# Mutating an antibody Fv against subtilisin inhibitor 1

Target, subtilisin inhibitor 1 from the grass family (Poaceae): MSTAKTSWPEVVGWPAAQAVTQVGTDRPDVAIEVLPSGTSVAPGFNRERVRVFFDGTGSVAATPVVG

Starting Fv: VH: QVQLVQSGAEVKKPGASVKVSCKASGYTDTLHYDHWVRQAPGQGLEWMGRIYPSEGITKYAPRLQDRVTMTRDTSTSTVYMELSSLRSEDTAVYYCARLDLVNLMYYWGQGTTVTVSS VL: DVVMTQSPLSLPVTLGQPASISCKSSQSLLESNGNNYLHWFQQRPGQSPRRLIYKASNRDSGVPDRFSGSGSGTDFTLKISRVEAEDVGVYYCMQTIQDTRTFGQGTRLEIK

Co-folded model of the target and the binder:
Amino acid sequence: MSTAKTSWPEVVGWPAAQAVTQVGTDRPDVAIEVLPSGTSVAPGFNRERVRVFFDGTGSVAATPVVG
Amino acid sequence: QVQLVQSGAEVKKPGASVKVSCKASGYTDTLHYDHWVRQAPGQGLEWMGRIYPSEGITKYAPRLQDRVTMTRDTSTSTVYMELSSLRSEDTAVYYCARLDLVNLMYYWGQGTTVTVSS
Amino acid sequence: DVVMTQSPLSLPVTLGQPASISCKSSQSLLESNGNNYLHWFQQRPGQSPRRLIYKASNRDSGVPDRFSGSGSGTDFTLKISRVEAEDVGVYYCMQTIQDTRTFGQGTRLEIK
């Protein structure tokens, strides 16, 4: 398995907490931030962070990516 | 359902404040997204706002944003809604509603009656 | 400012017959991801509300299949194929297209 995974398009539409589990399994080295869609976040790139944004139904709203 | 338990009924005078609590019991605490919704006698539902307790992030209905504050206590798995400068039209049943981010199910509190009378 | 308008506001129905409730929004609830951010709630007499349908047409867990939702954009419909006594209550549509939420005025379903 490549340790370079940086994008999780497959989790869009999943329950947010299940997507967090998948990201953590694939990349145990990243910190995961779980946030409501539309939340303002600090600018900048972080190679050890994945943000998971969820919509009003609790589903992942956009592809989580390293950054 | 016994999942969310709200604090008891309140009677307040105009100009006072009320703080309603909502506590989960009987299940493992998971990531969740909590809403407050009220219903005046004989009226429909009005969304008041929500809180994401993990980060303390809030959003309020524009009509209420100057008077409502939502907070949490993560150590007790409790969320609070405080409404200030009460008016008679704030007389309503206040519900908390929790969206569980694991299973996407909504759980509702039993409602808290707040009566504002002079 | 998304306004949700329901019709009818009062819906007397004979037991066993179908029921249909309309919800119209002042703005499109369809996002570029293909989802309609319109949801349906039921409130039985004396009870807390309960979500029935999310994203226009998806039934929540435990909701009987006689409930269905349809529509897109600004026009949405909740249907009950055969009304049962337990269906008495008030039905609300709600939008989540914006960061805020707004409910429709409610439709009171009664058995006549």

The site combined a helix bearing Ala16, Ala17 and Gln18, a strand from Val34 to Pro36, and a strand-loop-strand segment from Phe54 to Ser59. The Fv's heavy chain covered mostly nonpolar surface, while its light chain met target Asp55 and Thr57.

Fv residues are labelled heavy or light and numbered sequentially along each chain, not by an antibody scheme. All structures and binding outcomes here were computed rather than measured.

## 1. Light K55H

The light K55H mutant's predicted affinity for the target decreased. In CDR-L2, light Lys55 had formed a salt bridge with target Asp55 and rested against Thr57. Histidine reached the same residues but offered Asp55 only a hydrogen bond. Elsewhere, light Asn33 gained a hydrogen bond to the backbone of target Ala61, and heavy Leu101 lost its backbone bond to target Ala16. Histidine is mostly neutral, so the missing charge pair was a likely cost. The starting Fv remained the working design.

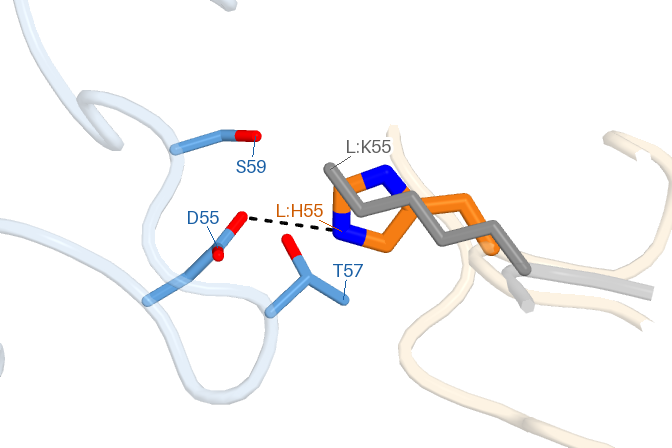
Light K55H beside target Asp55, Thr57 and Ser59, with the old side chain gray, the new one orange and target residues blue. Each close-up shows one of several predicted models, with close polar atoms joined by dashes; the description keeps to bonds found in a majority of the models.

## 2. Heavy L104W / light R101Q

In the heavy L104W/light R101Q mutant, modelled binding was far weaker than in the working design. Heavy Leu104 in CDR-H3 had lain against target Pro15 and Gly58, whereas light Arg101 in CDR-L3 only grazed target Gly56. The mutant could not be placed reliably on the target. Tryptophan may have been too bulky for the leucine's space, but neither mutation was tested alone.

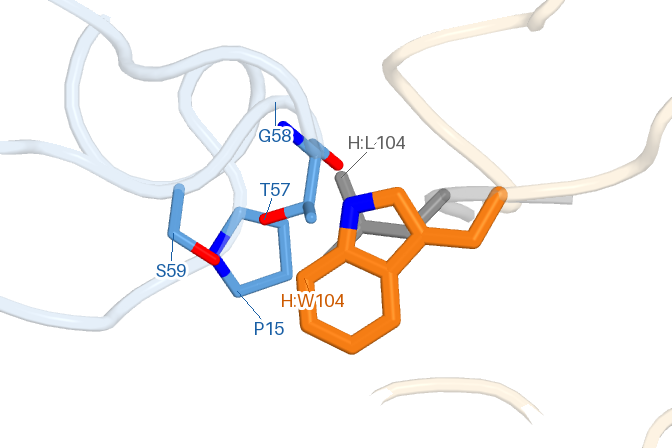
Heavy L104W with target Pro15, Thr57, Gly58 and Ser59.

## 3. Heavy Y52F/L101V

With heavy Y52F/L101V, the predicted association deteriorated sharply. Heavy Tyr52 in CDR-H2 had contacted target Val34, Pro36 and Phe54 and hydrogen-bonded to the Val34 backbone. Heavy Leu101 in CDR-H3 had bonded, main chain to main chain, with target Ala16 and Ala17, while nestling against Phe54 and Gly58. Both mutations were chemically conservative, yet no dependable complex emerged, and this mutant alone could not separate their effects.

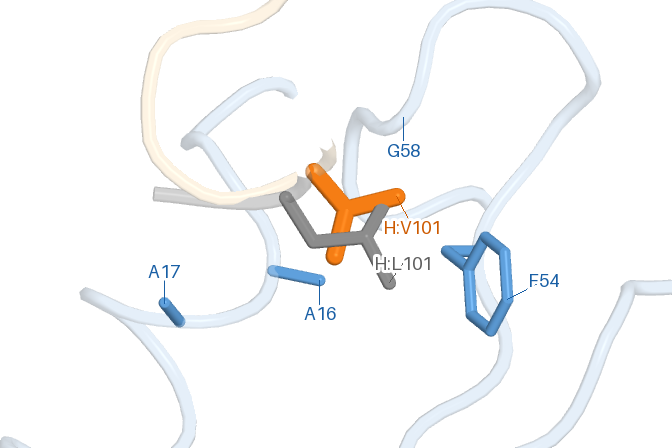
Heavy L101V with target Ala16, Ala17, Phe54 and Gly58.

## 4. Heavy Y33R/Y52F

The heavy Y33R/Y52F mutant's computed affinity fell steeply. Heavy Tyr33 in CDR-H1 had leaned on target Pro36 and Phe54, sharing that patch with heavy Tyr52. The new binding geometry was too uncertain to interpret. Putting a charged arginine against nonpolar rings was a plausible cause, although the hydroxyl of heavy Tyr52 was removed at the same time.

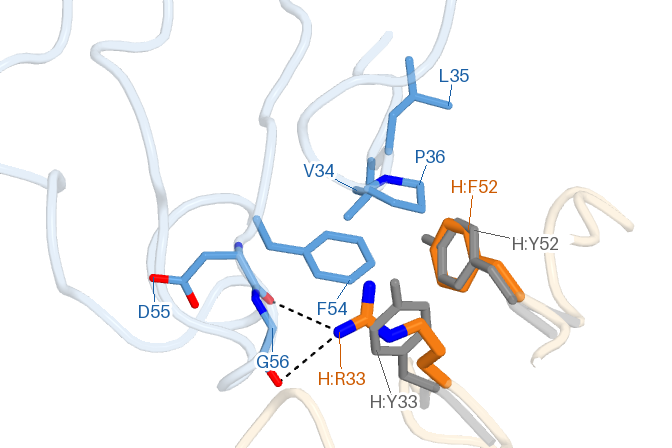
Heavy Y33R/Y52F with target Val34 to Pro36 and Phe54 to Gly56.

## 5. Heavy L101V

In the heavy L101V mutant, binding was predicted to be far weaker than in the working design. Again there was no trustworthy bound structure, so this mutation alone could account for the third mutant's result. Valine is shorter than leucine and branches next to the backbone. It may have fallen short of target Phe54 and Gly58, or disturbed the main-chain pairing with Ala16 and Ala17.

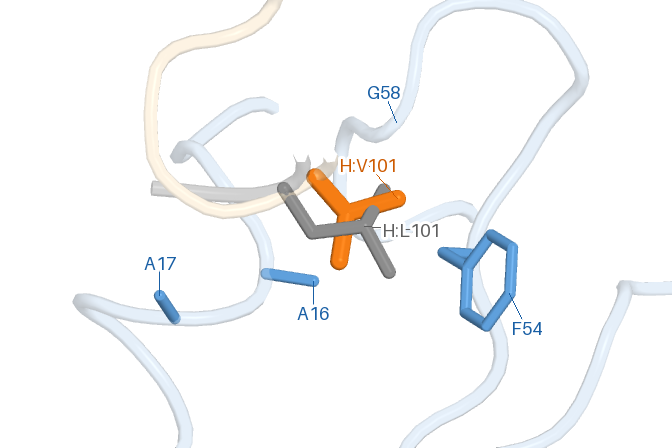
Heavy L101V beside target Ala16, Ala17, Phe54 and Gly58.

## 6. Heavy L31G

With heavy L31G, the modelled association deteriorated. Heavy Leu31 in CDR-H1 had covered target Val34, whereas glycine made no lasting contact. The backbone hydrogen bond from heavy Val102 to target Gln18 also disappeared. Removing the side chain probably cost hydrophobic burial and may have loosened the loop.

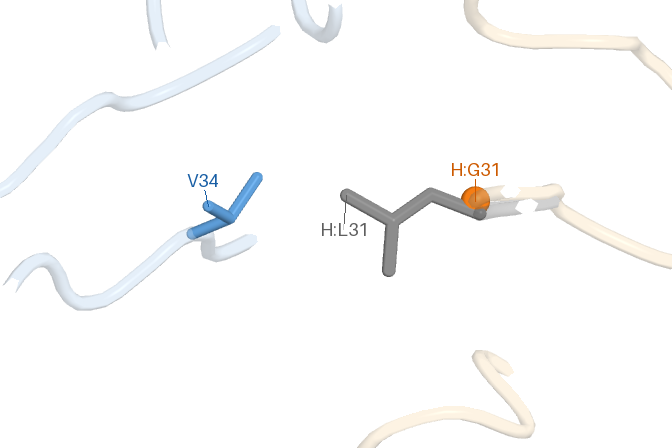
Heavy L31G with target Val34.

## 7. Heavy V102E

The heavy V102E mutant's predicted affinity increased. Like the valine before it, this CDR-H3 glutamate sat against target Ala17 and bonded through its backbone to Gln18. Light Lys55, meanwhile, gained a hydrogen bond to target Ser59. The unchanged local contacts did not explain the gain, though a polar side chain may have suited the surroundings better. This mutant became the working design.

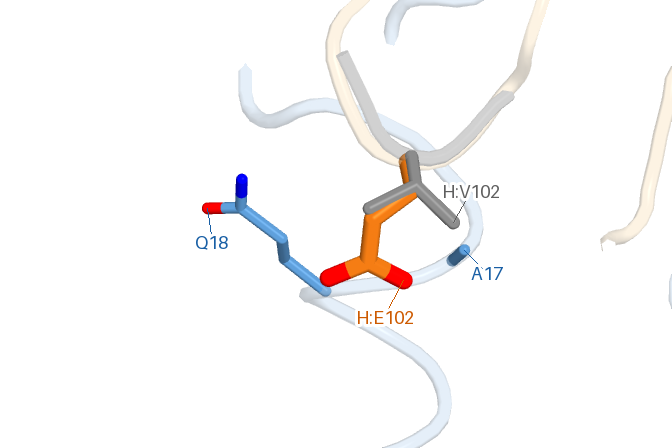
Heavy V102E with target Ala17 and Gln18.

## 8. Heavy L99Q

In the heavy L99Q mutant, computed binding was far weaker than in the new working design. Heavy Leu99 in CDR-H3 had pressed against target Thr57. Glutamine instead hydrogen-bonded to the backbone of target Gly56, and light Tyr37 picked up contact with Thr57. Farther along CDR-H3, heavy Leu101 lost its backbone bonds to target Ala16 and Ala17, as did heavy Glu102 to target Gln18. The new polar contact seemed to come at the expense of the loop's seating on the helix.

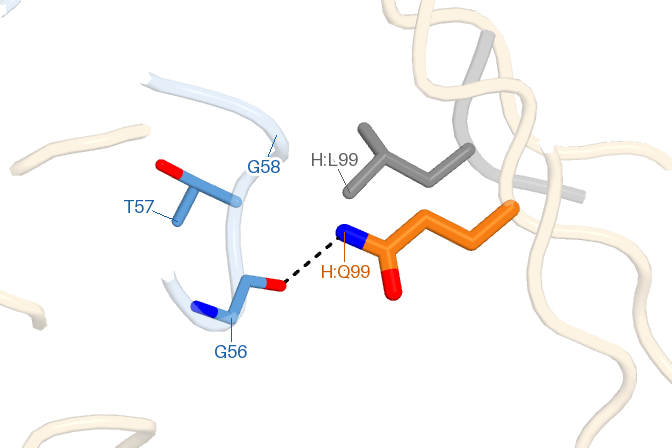
Heavy L99Q with target Gly56, Thr57 and Gly58.

## 9. Light D99E

With light D99E, the predicted association seemed to hold. Light Asp99 in CDR-L3 had made no persistent contact, and the longer glutamate just brushed target Ser37. Light Lys55 lost its hydrogen bond to target Ser59 at no evident cost, suggesting that this bond mattered little. Lengthening an acid at the rim brought no clear advantage, and the mutation was not kept.

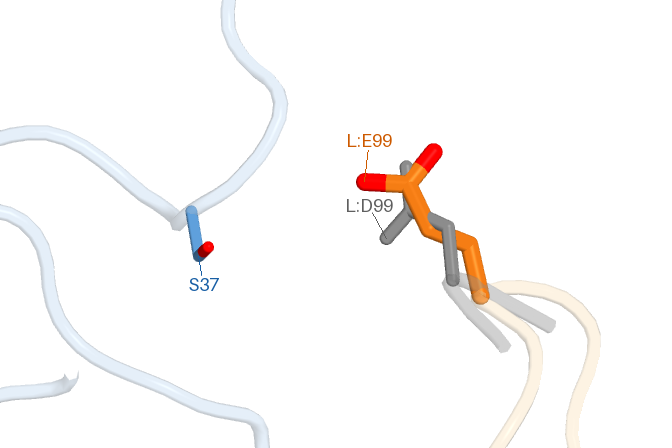
Light D99E with target Ser37.

## 10. Heavy Y33L

The heavy Y33L mutant's modelled affinity increased. Tyrosine had touched target Pro36 and Phe54, while leucine retained only Phe54. The contacts alone did not account for the improvement, but a smaller hydrophobic side chain may have fitted more comfortably there. That reading would also suit the poor result of the mutant carrying arginine at this position. Heavy Y33L joined V102E in the working design.

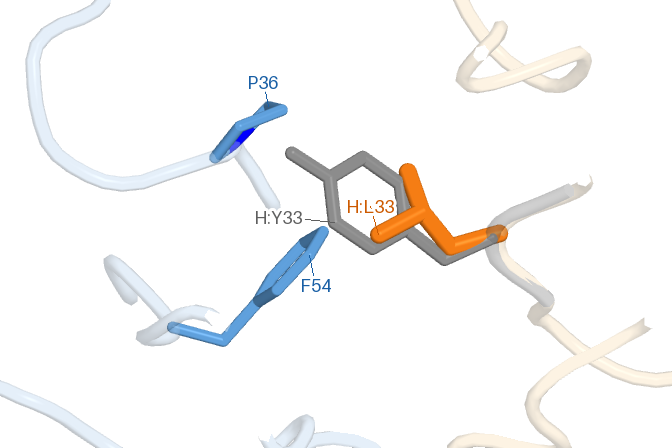
Heavy Y33L with target Pro36 and Phe54.

## 11. Heavy L101R/E102F

In the heavy L101R/E102F mutant, binding was expected to be far weaker than in the working design. These mutations replaced the CDR-H3 residues whose backbones gripped target Ala16, Ala17 and Gln18, and no convincing bound arrangement was found. Given the earlier sensitivity of heavy Leu101, arginine near target Phe54 was the natural suspect, but the new phenylalanine could also have contributed.

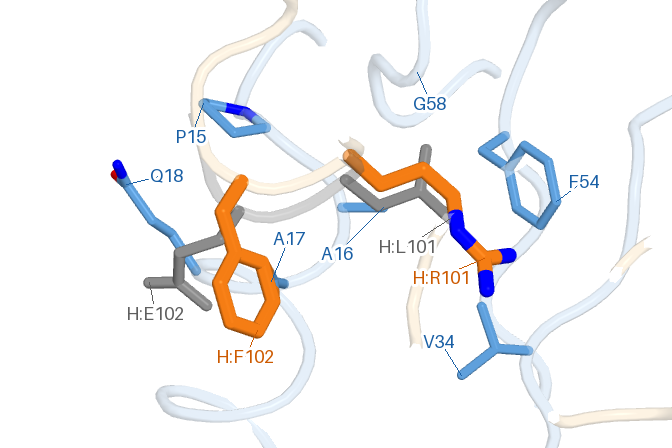
Heavy L101R/E102F with target Pro15 to Gln18, Val34, Phe54 and Gly58.

## 12. Heavy L31R

With heavy L31R, the computed association deteriorated. Arginine still lay against target Val34, so no lost contact explained the decline. Together with the glycine result, this suggested that the position needed a nonpolar side chain, for which the aliphatic stem of a charged residue was a poor substitute.

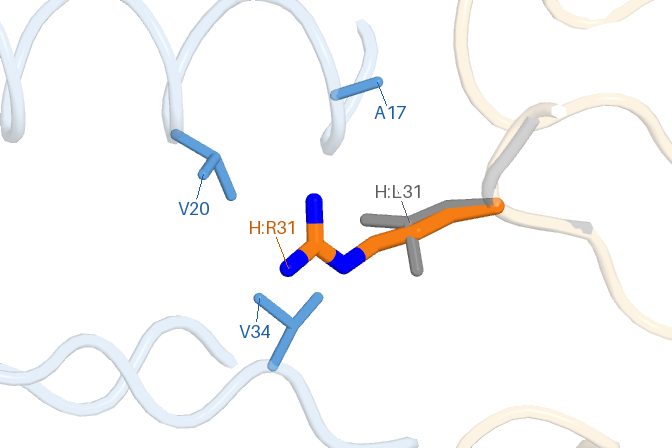
Heavy L31R with target Ala17, Val20 and Val34.

## 13. Heavy L104V

The heavy L104V mutant's predicted affinity decreased. Valine kept the leucine's partners, target Pro15 and Gly58, leaving no obvious cause among the contacts. Its shorter reach may have made the packing less snug. Tryptophan had also fared badly here, albeit alongside another mutation, so leucine was perhaps close to the preferred size.

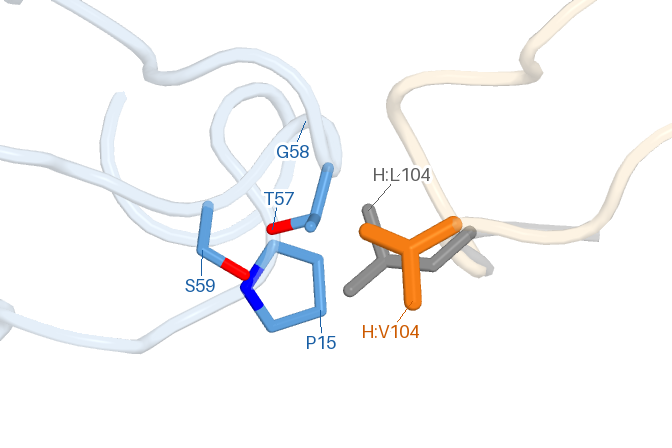
Heavy L104V with target Pro15, Thr57, Gly58 and Ser59.

## 14. Heavy Y52F/Y106L

In the heavy Y52F/Y106L mutant, modelled binding was stronger than in the working design. Heavy Phe52 gave up the hydrogen bond to the target Val34 backbone but kept its ring against Val34, Pro36 and Phe54. Heavy Tyr106 in CDR-H3 had only skimmed target Gly56, and its replacement had no stable partner on the target. Heavy Leu31 gained contact with target Ala17.

The hydroxyl of heavy Tyr52 thus appeared dispensable in this background, hinting that the partners of Y52F had done the damage in earlier mutants. Neither mutation could be credited separately, and both were carried forward.

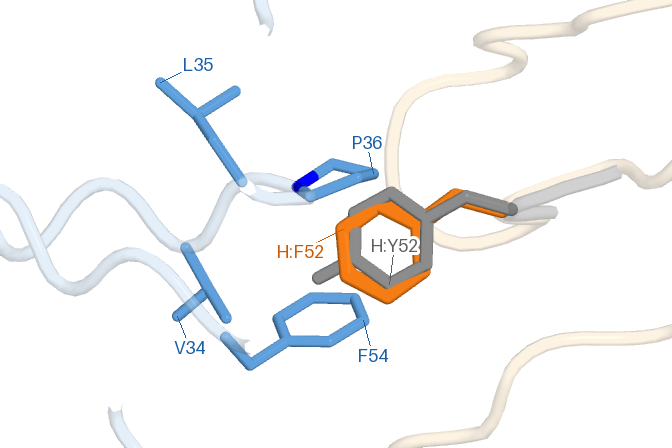
Heavy Y52F with target Val34, Leu35, Pro36 and Phe54.

## 15. Heavy E102N

With heavy E102N, the predicted association stayed about the same. Asparagine preserved the contact with target Ala17 and the backbone bond to Gln18. Since a neutral amide did about as well as glutamate, the earlier gain over valine probably did not depend on negative charge. Polarity, or the loss of branching near the backbone, fitted the results better. The working design kept glutamate.

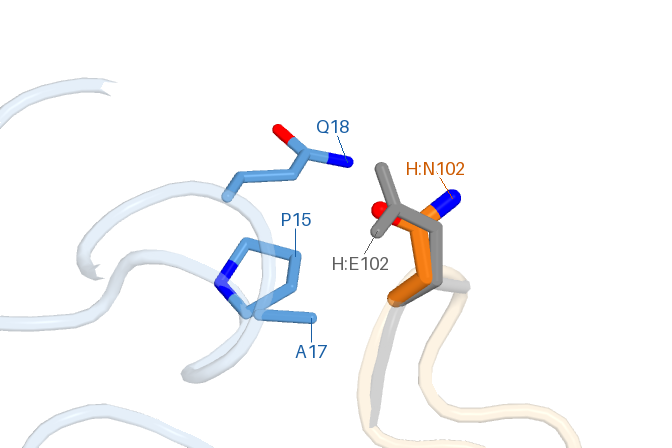
Heavy E102N with target Pro15, Ala17 and Gln18.

## The final design and what the target favored

The best design carried heavy Y33L/Y52F/V102E/Y106L. It was predicted to bind far better than the starting Fv, with a confidently modelled interface.

Final Fv: VH: QVQLVQSGAEVKKPGASVKVSCKASGYTDTLHLDHWVRQAPGQGLEWMGRIFPSEGITKYAPRLQDRVTMTRDTSTSTVYMELSSLRSEDTAVYYCARLDLENLMLYWGQGTTVTVSS VL: DVVMTQSPLSLPVTLGQPASISCKSSQSLLESNGNNYLHWFQQRPGQSPRRLIYKASNRDSGVPDRFSGSGSGTDFTLKISRVEAEDVGVYYCMQTIQDTRTFGQGTRLEIK

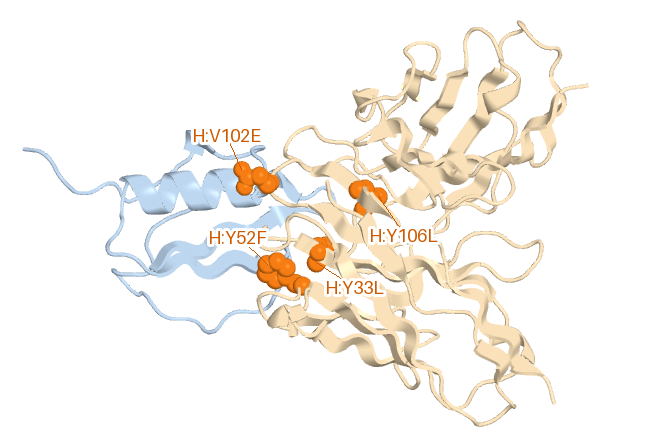
The final complex, with the target pale blue, the Fv pale orange and side chains that differ from the start as orange spheres.

The predictions favored a CDR-H3 whose backbone at heavy 101 and 102 hydrogen-bonded to target Ala16, Ala17 and Gln18. Leucine was preferred at heavy 99 against target Thr57, at heavy 101 against Phe54 and Gly58, and at heavy 104 against Pro15 and Gly58. Heavy 102 did best with a polar side chain, either glutamate or asparagine.

Over target Val34, Pro36 and Phe54, they favored a hydrophobic cover of leucines at heavy 31 and 33 and an aromatic ring at heavy 52, with heavy Arg50 also touching target Pro36 in the final model. Target Asp55 was best served by a salt bridge from light Lys55, accompanied by a hydrogen bond from light Tyr37, which was never varied.

The predictions argued against shortening heavy Leu101 or Leu104 to valine, putting glutamine at heavy 99, placing glycine or arginine at heavy 31, and trading light Lys55 for histidine. Arginine at heavy 33 or 101, phenylalanine at heavy 102 and tryptophan at heavy 104 also looked unfavorable, although each was seen only alongside another mutation.